Client: What surface of the target does this binder cover?

Consultant: An arginine-rich patch of helices and loops on a SHOCT domain-containing protein from Alphaproteobacteria.

Client: Here is the target sequence: MSRLTTAERDALPDSAFALPGRRYPIPDETHARDALARASEMLHRGDLTQEEYDTIVRRARAVLGED

And the starting minibinder, 82 residues long: NNNNSYYSSSYLFDRIIEILEELLKKIPKDTELSGDEIELIVDEAANRVIEETGVSEEAVEKMWPILRDFFVRKLEKRKAAQ

A model of the two together, with the target as the first chain:
Amino acid sequence: MSRLTTAERDALPDSAFALPGRRYPIPDETHARDALARASEMLHRGDLTQEEYDTIVRRARAVLGED
Amino acid sequence: NNNNSYYSSSYLFDRIIEILEELLKKIPKDTELSGDEIELIVDEAANRVIEETGVSEEAVEKMWPILRDFFVRKLEKRKAAQ
């Protein structure tokens, strides 16, 4: 599921989110790939801290089986 | 019949964010929005870009959770700044 409605989000465990507060869902490879692309853009916009970005990248890559 | 060949995902993302920022200005600062209301607003912004560009819903569907997160964070930052 690509969109994740509120009900779909609520069904996910906390471990399916890259950041505390249930932010940046990465329950599968599709979402992990999107999280990488958007996190880069959001970092450059100043809407993520470097620490948040690094966490998203590390966790999304683990979902994808990279690094 | 896919008209989105002219539109990168980065363009679509930025345009939807611009619309979300415009929509946010119209919401009173003390408004509490439910998760369903937040979803409707993010859908409105995405639908406007779909209408403007002619791209399919699939072109924006994957970025939707991040657009939702962006909007929620803007609401929280605005509330904290009061």

Consultant: Every structure and outcome here is a computed prediction, with no laboratory measurement behind it.

Client: Does the binder substitution F13H improve or worsen binding?

Consultant: It worsens predicted binding greatly. Phe13, in helix 1, rests against the target's Arg38, Glu41 and Met42. With histidine, no reliable binding arrangement emerges, suggesting that this spot needs a large nonpolar side chain.

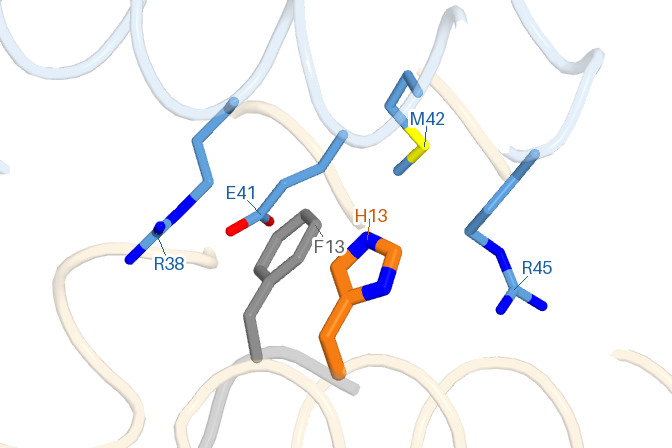
F13H near target Arg38, Glu41, Met42 and Arg45, with the old side chain gray, the new one orange and target residues blue. Here and below, any dashes link polar atoms that lie close in one sampled model; the discussion ignores those that don't recur across predictions.

Client: Weaker or stronger: the binder with K62S?

Consultant: Much stronger in the model, so it becomes the running best. In helix 3, Lys62 leans on target Thr30, whereas Ser62 hydrogen-bonds to target Asp34. A short hydroxyl side chain may fit better here, even though binder Ile17 eases away from target Arg45.

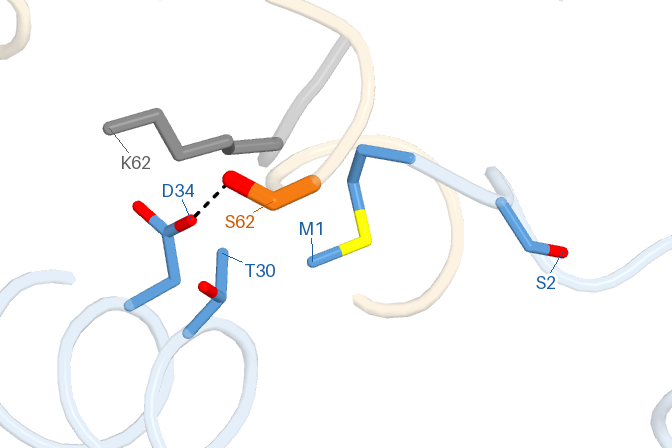
K62S near target Thr30 and Asp34.

Client: Where does D14N/E39S stand relative to the running best?

Consultant: Far behind, as predicted. Asn14 in helix 1 removes a negative charge near target Glu41, but Ser39 in helix 2 gives up glutamate's hydrogen bonds to target Thr6. That loss may dominate, though this trial cannot separate the substitutions.

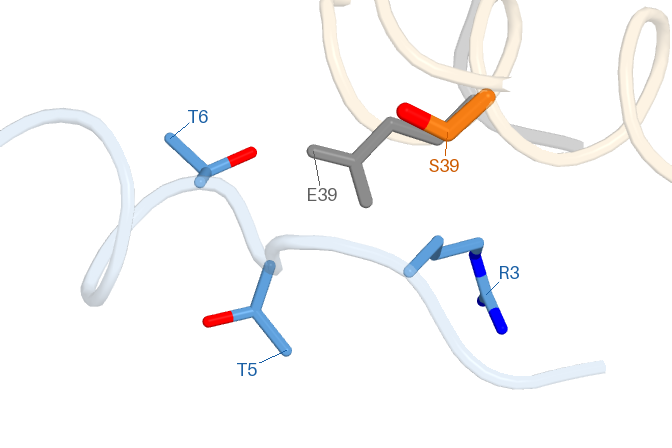
E39S near target Arg3, Thr5 and Thr6.

Client: Should R73F be avoided?

Consultant: Yes, predicted binding drops sharply. Arg73 in helix 3 lies against target Arg23 despite their like charges. Phenylalanine keeps that contact, but binder Asp69 switches its salt bridge from target Arg23 to Arg9, so Arg73 may help organize its neighbors.

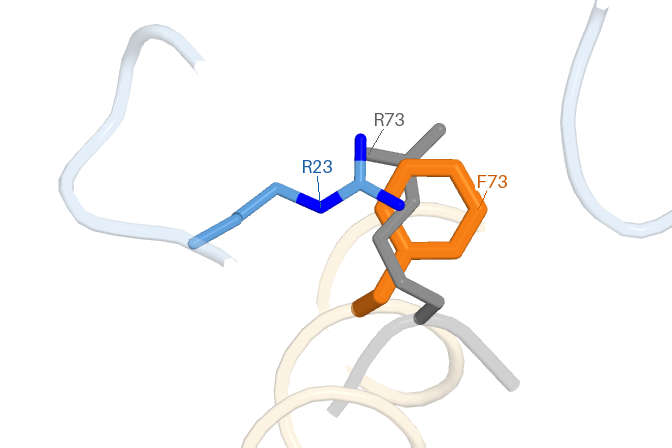
R73F near target Arg23.

Client: Say what I17L does to the interaction.

Consultant: It loosens the modelled interaction. Ile17 in helix 1 only grazes target Met42 and Arg45, while leucine settles against Arg45. The contacts don't explain the decline.

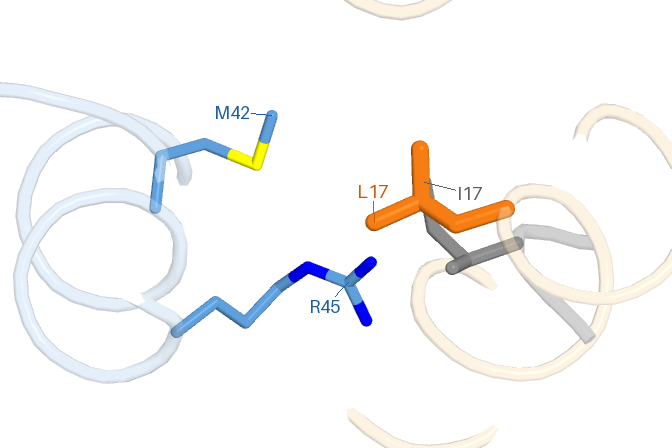
I17L near target Met42 and Arg45.

Client: Can you tell me whether P65W improves or worsens binding?

Consultant: It worsens predicted binding greatly. Pro65 in helix 3 sits against target Arg3, Leu4 and Pro25; tryptophan meets Arg9, Phe17 and Pro25. Binder Glu39 also loses its hydrogen bond to the backbone of target Thr6. In this design, the bulky ring may shift how the binder sits.

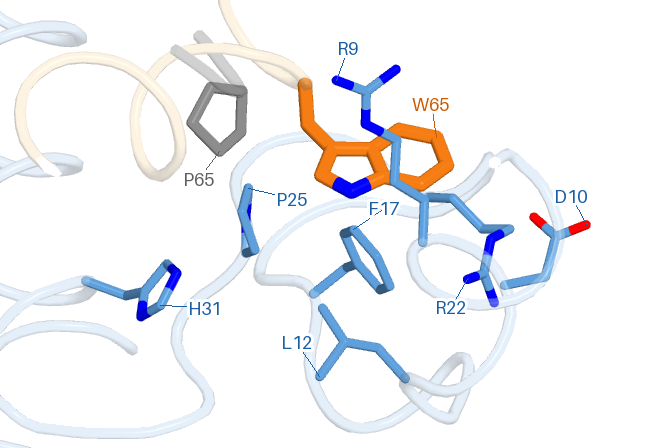
P65W near target Arg9, Phe17 and Pro25.

Client: Weaker or stronger with D14M/P65W?

Consultant: Stronger in the prediction, and both substitutions carry forward. Met14 removes the negative charge near target Glu41 and lies along target Arg45. Trp65 now hydrogen-bonds to the backbone of target Leu4 and touches Leu4, Thr6, Arg9 and Pro25, although binder Glu39 loses its hydrogen bonds to Thr6. Since P65W alone fares badly, Met14 seems to let the ring sit more favorably. What D14M does alone is unknown.

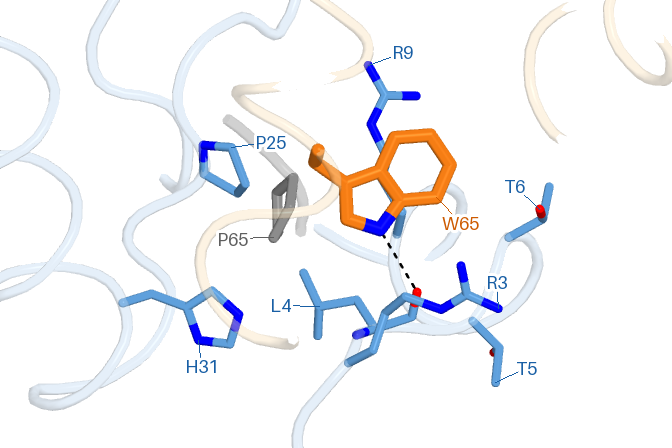
P65W near target Leu4, Thr6, Arg9 and Pro25.

Client: Where does F13R stand against the running best?

Consultant: Far behind in predicted binding, with no dependable placement on the target. Replacing the ring with a positive charge beside target Arg38 probably costs packing and adds repulsion.

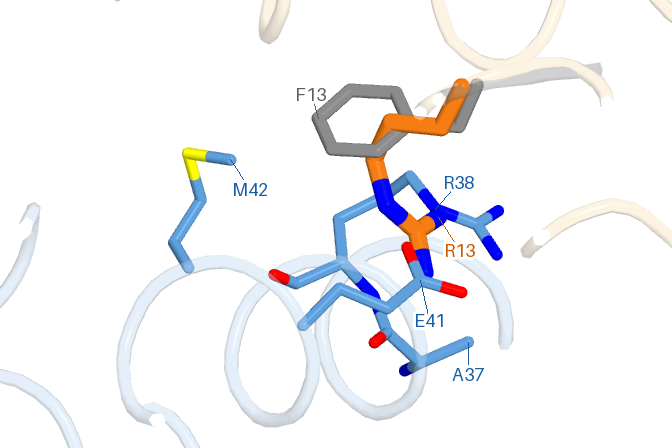
F13R laid onto the earlier design's pose, near target Arg38, Glu41 and Met42.

Client: Should D69K be avoided?

Consultant: Yes, computed binding falls steeply, and the complex becomes uncertain. Asp69 in helix 3 forms a salt bridge with target Arg23, so reversing its charge likely turns attraction into repulsion.

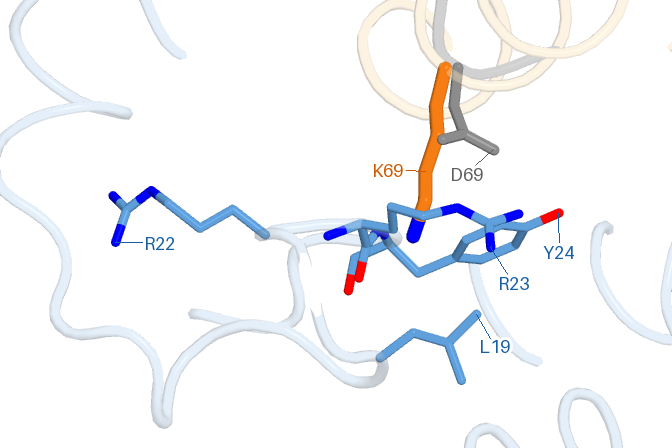
D69K laid onto the earlier design's pose, near target Arg23 and Tyr24.

Client: What does D69E/F70Y do to the interaction?

Consultant: It loosens it greatly in the model. Glu69 keeps the bridge to target Arg23. Next door, Phe70 touches target Asp47, whereas Tyr70 meets Met42 and hydrogen-bonds to Arg45. Binder Lys74 loses its salt bridge to Asp47, which may matter, but this trial cannot divide the blame.

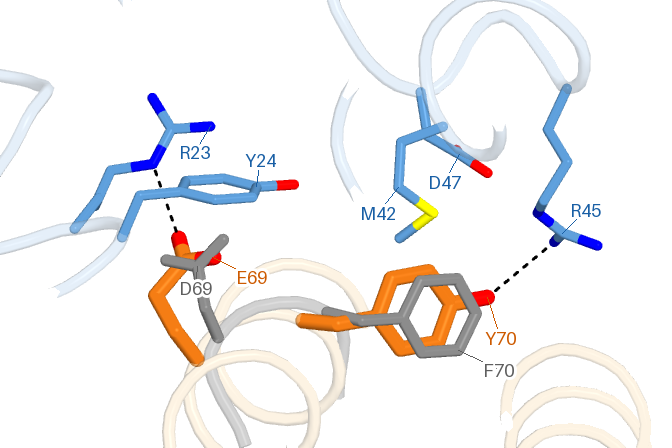
D69E/F70Y near target Arg23, Met42, Arg45 and Asp47.

Client: Does S10N/R73Q improve or worsen binding?

Consultant: It is predicted to worsen it greatly. Asn10 in helix 1 preserves serine's hydrogen bond to target Glu41, but Gln73 scarcely reaches target Arg23, and binder Asp69 loses its bridge there. That echoes R73F, though S10N may contribute too.

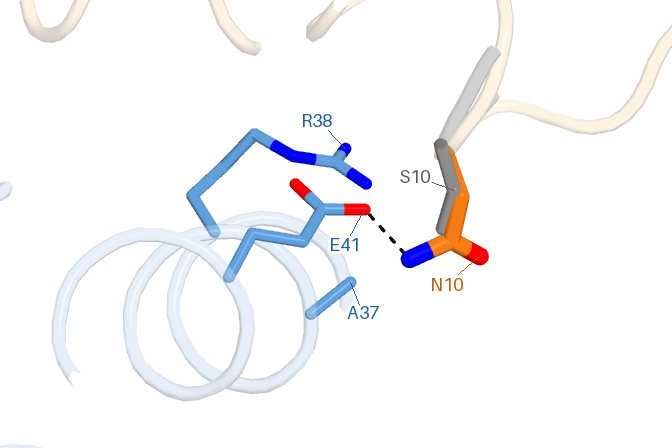
S10N near target Ala37, Arg38 and Glu41.

Client: Weaker or stronger with D69E alone?

Consultant: Much weaker, by prediction. The bridge to target Arg23 survives, but binder Phe70 leaves target Asp47. The charge is unchanged, so side-chain length appears to matter as well.

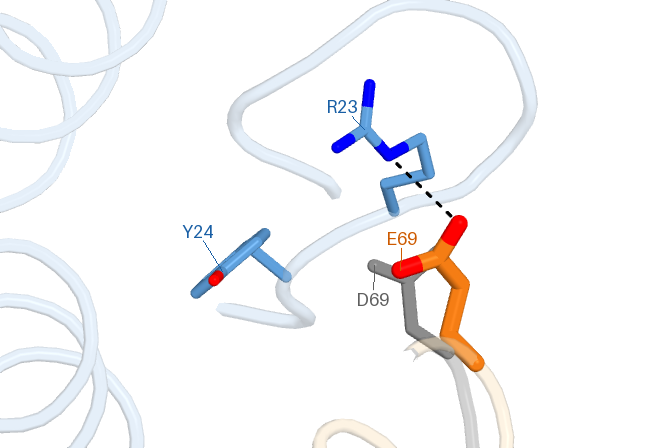
D69E near target Arg23 and Tyr24.

Client: Where does R73F stand when made on the current running best?

Consultant: Far behind in the model. This time phenylalanine has no lasting target contact. Binder Asp69 again trades target Arg23 for Arg9, and binder Phe70 leaves target Asp47, supporting an organizing role for Arg73.

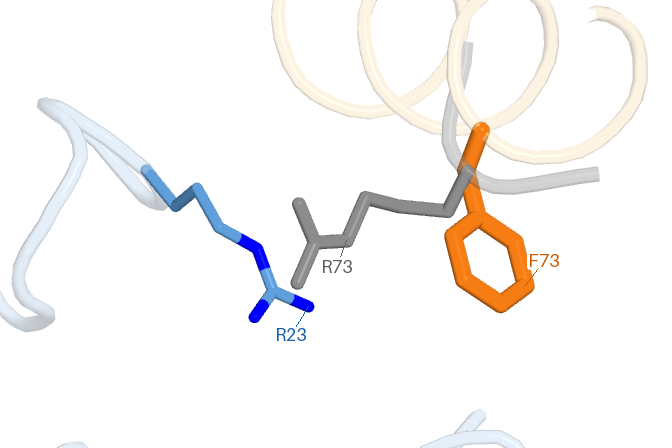
R73F near target Arg23.

Client: Should F13Q/D69E be avoided?

Consultant: Yes, expected binding drops sharply, with no trustworthy arrangement to inspect. Glutamine removes the ring that covers target Arg38, Glu41 and Met42, but D69E is damaging alone, so F13Q's share is unclear.

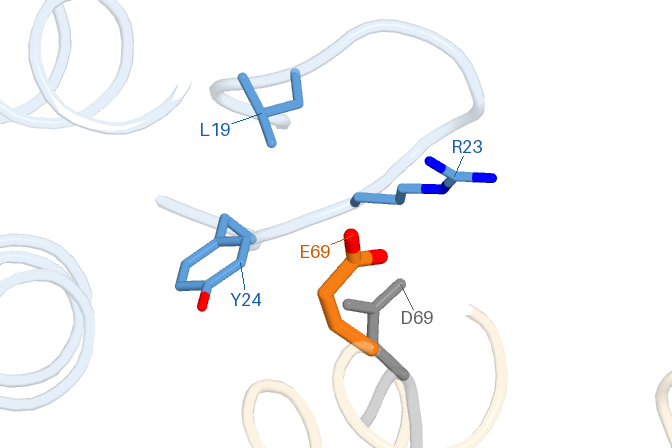
D69E near target Leu19, Arg23 and Tyr24.

Client: Say what A46V does to the interaction.

Consultant: It tightens the predicted interaction and joins the running best. Neither alanine nor valine at this helix 2 position holds a target contact, and binder Asp43 loses its salt bridge to target Arg3. The contacts don't explain the gain; better packing within the binder is one possibility.

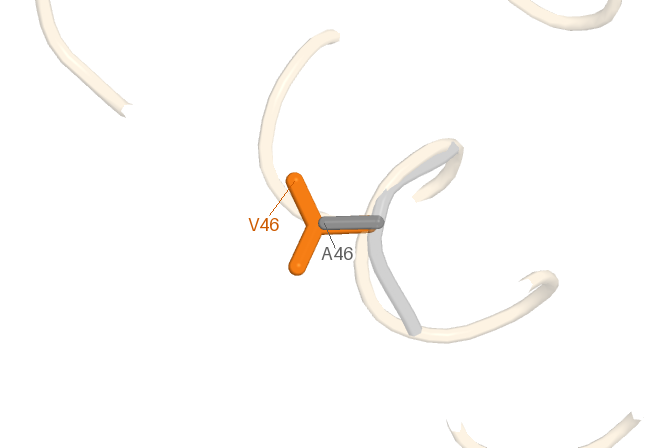
A46V, with no target residue close enough to draw.

Client: Does M63L improve or worsen binding?

Consultant: It worsens computed binding greatly. Met63 in helix 3 rests on target Arg38. Leucine touches both Arg38 and Asp34, but binder Ser9 loses its hydrogen bond to Arg38, and binder Ser62 its packing against Asp34. The branched side chain may crowd this area.

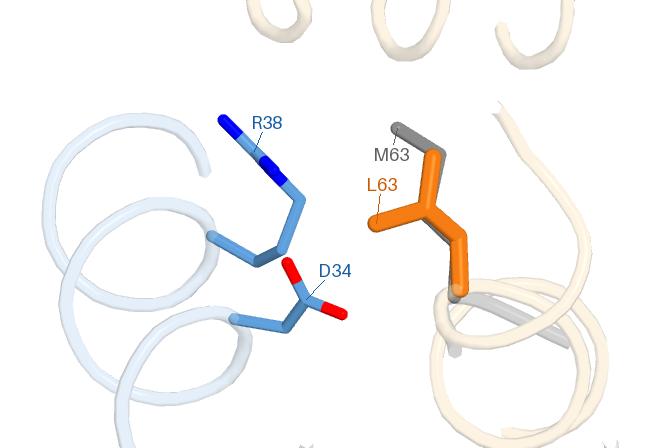
M63L near target Asp34 and Arg38.

Client: Weaker or stronger: the binder with M63D/D69Y?

Consultant: Much weaker in the prediction. Asp63 gains a salt bridge to target Arg38 but sits near the target's negative Asp34. Tyr69 touches target Leu19, Arg23 and Tyr24 and hydrogen-bonds to Glu52, yet forfeits the Arg23 salt bridge. Either substitution could be responsible.

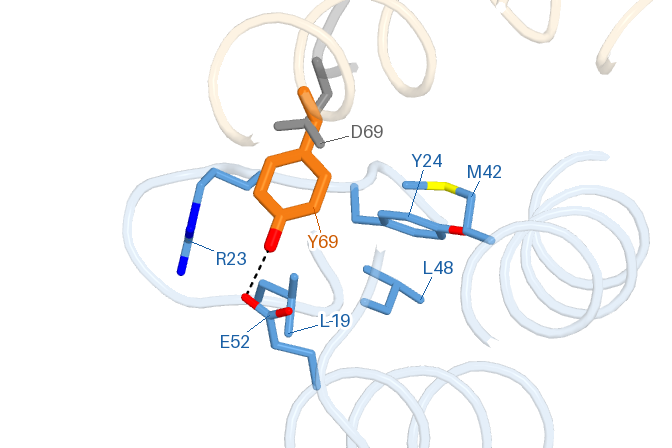
D69Y near target Leu19, Arg23, Tyr24 and Glu52.

Client: Which design is best overall?

Consultant: The one carrying D14M/A46V/K62S/P65W, predicted to bind far better than the start: NNNNSYYSSSYLFMRIIEILEELLKKIPKDTELSGDEIELIVDEAVNRVIEETGVSEEAVESMWWILRDFFVRKLEKRKAAQ

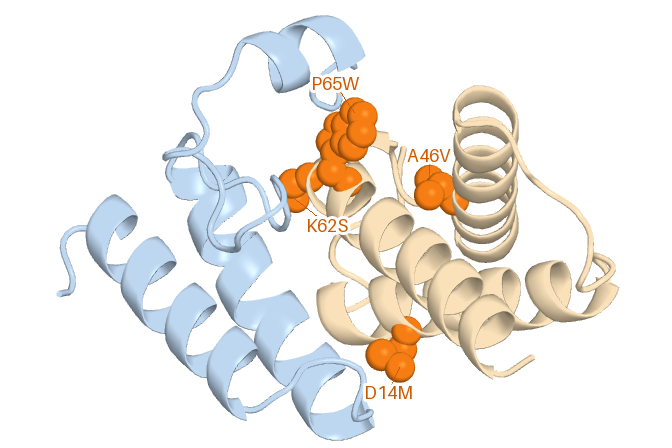
The final complex, with the target pale blue, the binder pale orange and side chains that differ from the start as orange spheres.

Client: What does this target want from a binder?

Consultant: The predictions favor an interface carried by helices 1 and 3. In helix 1, that means nonpolar packing: Phe13 over target Arg38, Glu41 and Met42, and Met14 along target Arg45. In helix 3, they favor small, polar Ser62 by target Asp34, flexible Met63 on target Arg38, and Trp65 near target Leu4, provided Met14 accompanies it. Short, acidic Asp69 pairs with target Arg23, apparently supported by binder Arg73, while binder Phe70 and Lys74 hold target Asp47. Away from the interface, valine is preferred to alanine at binder position 46.

They disfavor polar or charged replacements for the binder's Phe13, lengthening Asp69 or reversing its charge, exchanging Arg73 for phenylalanine, and leucine at 17 or 63. Added contacts alone are a poor guide, so check which neighboring interactions a substitution disturbs.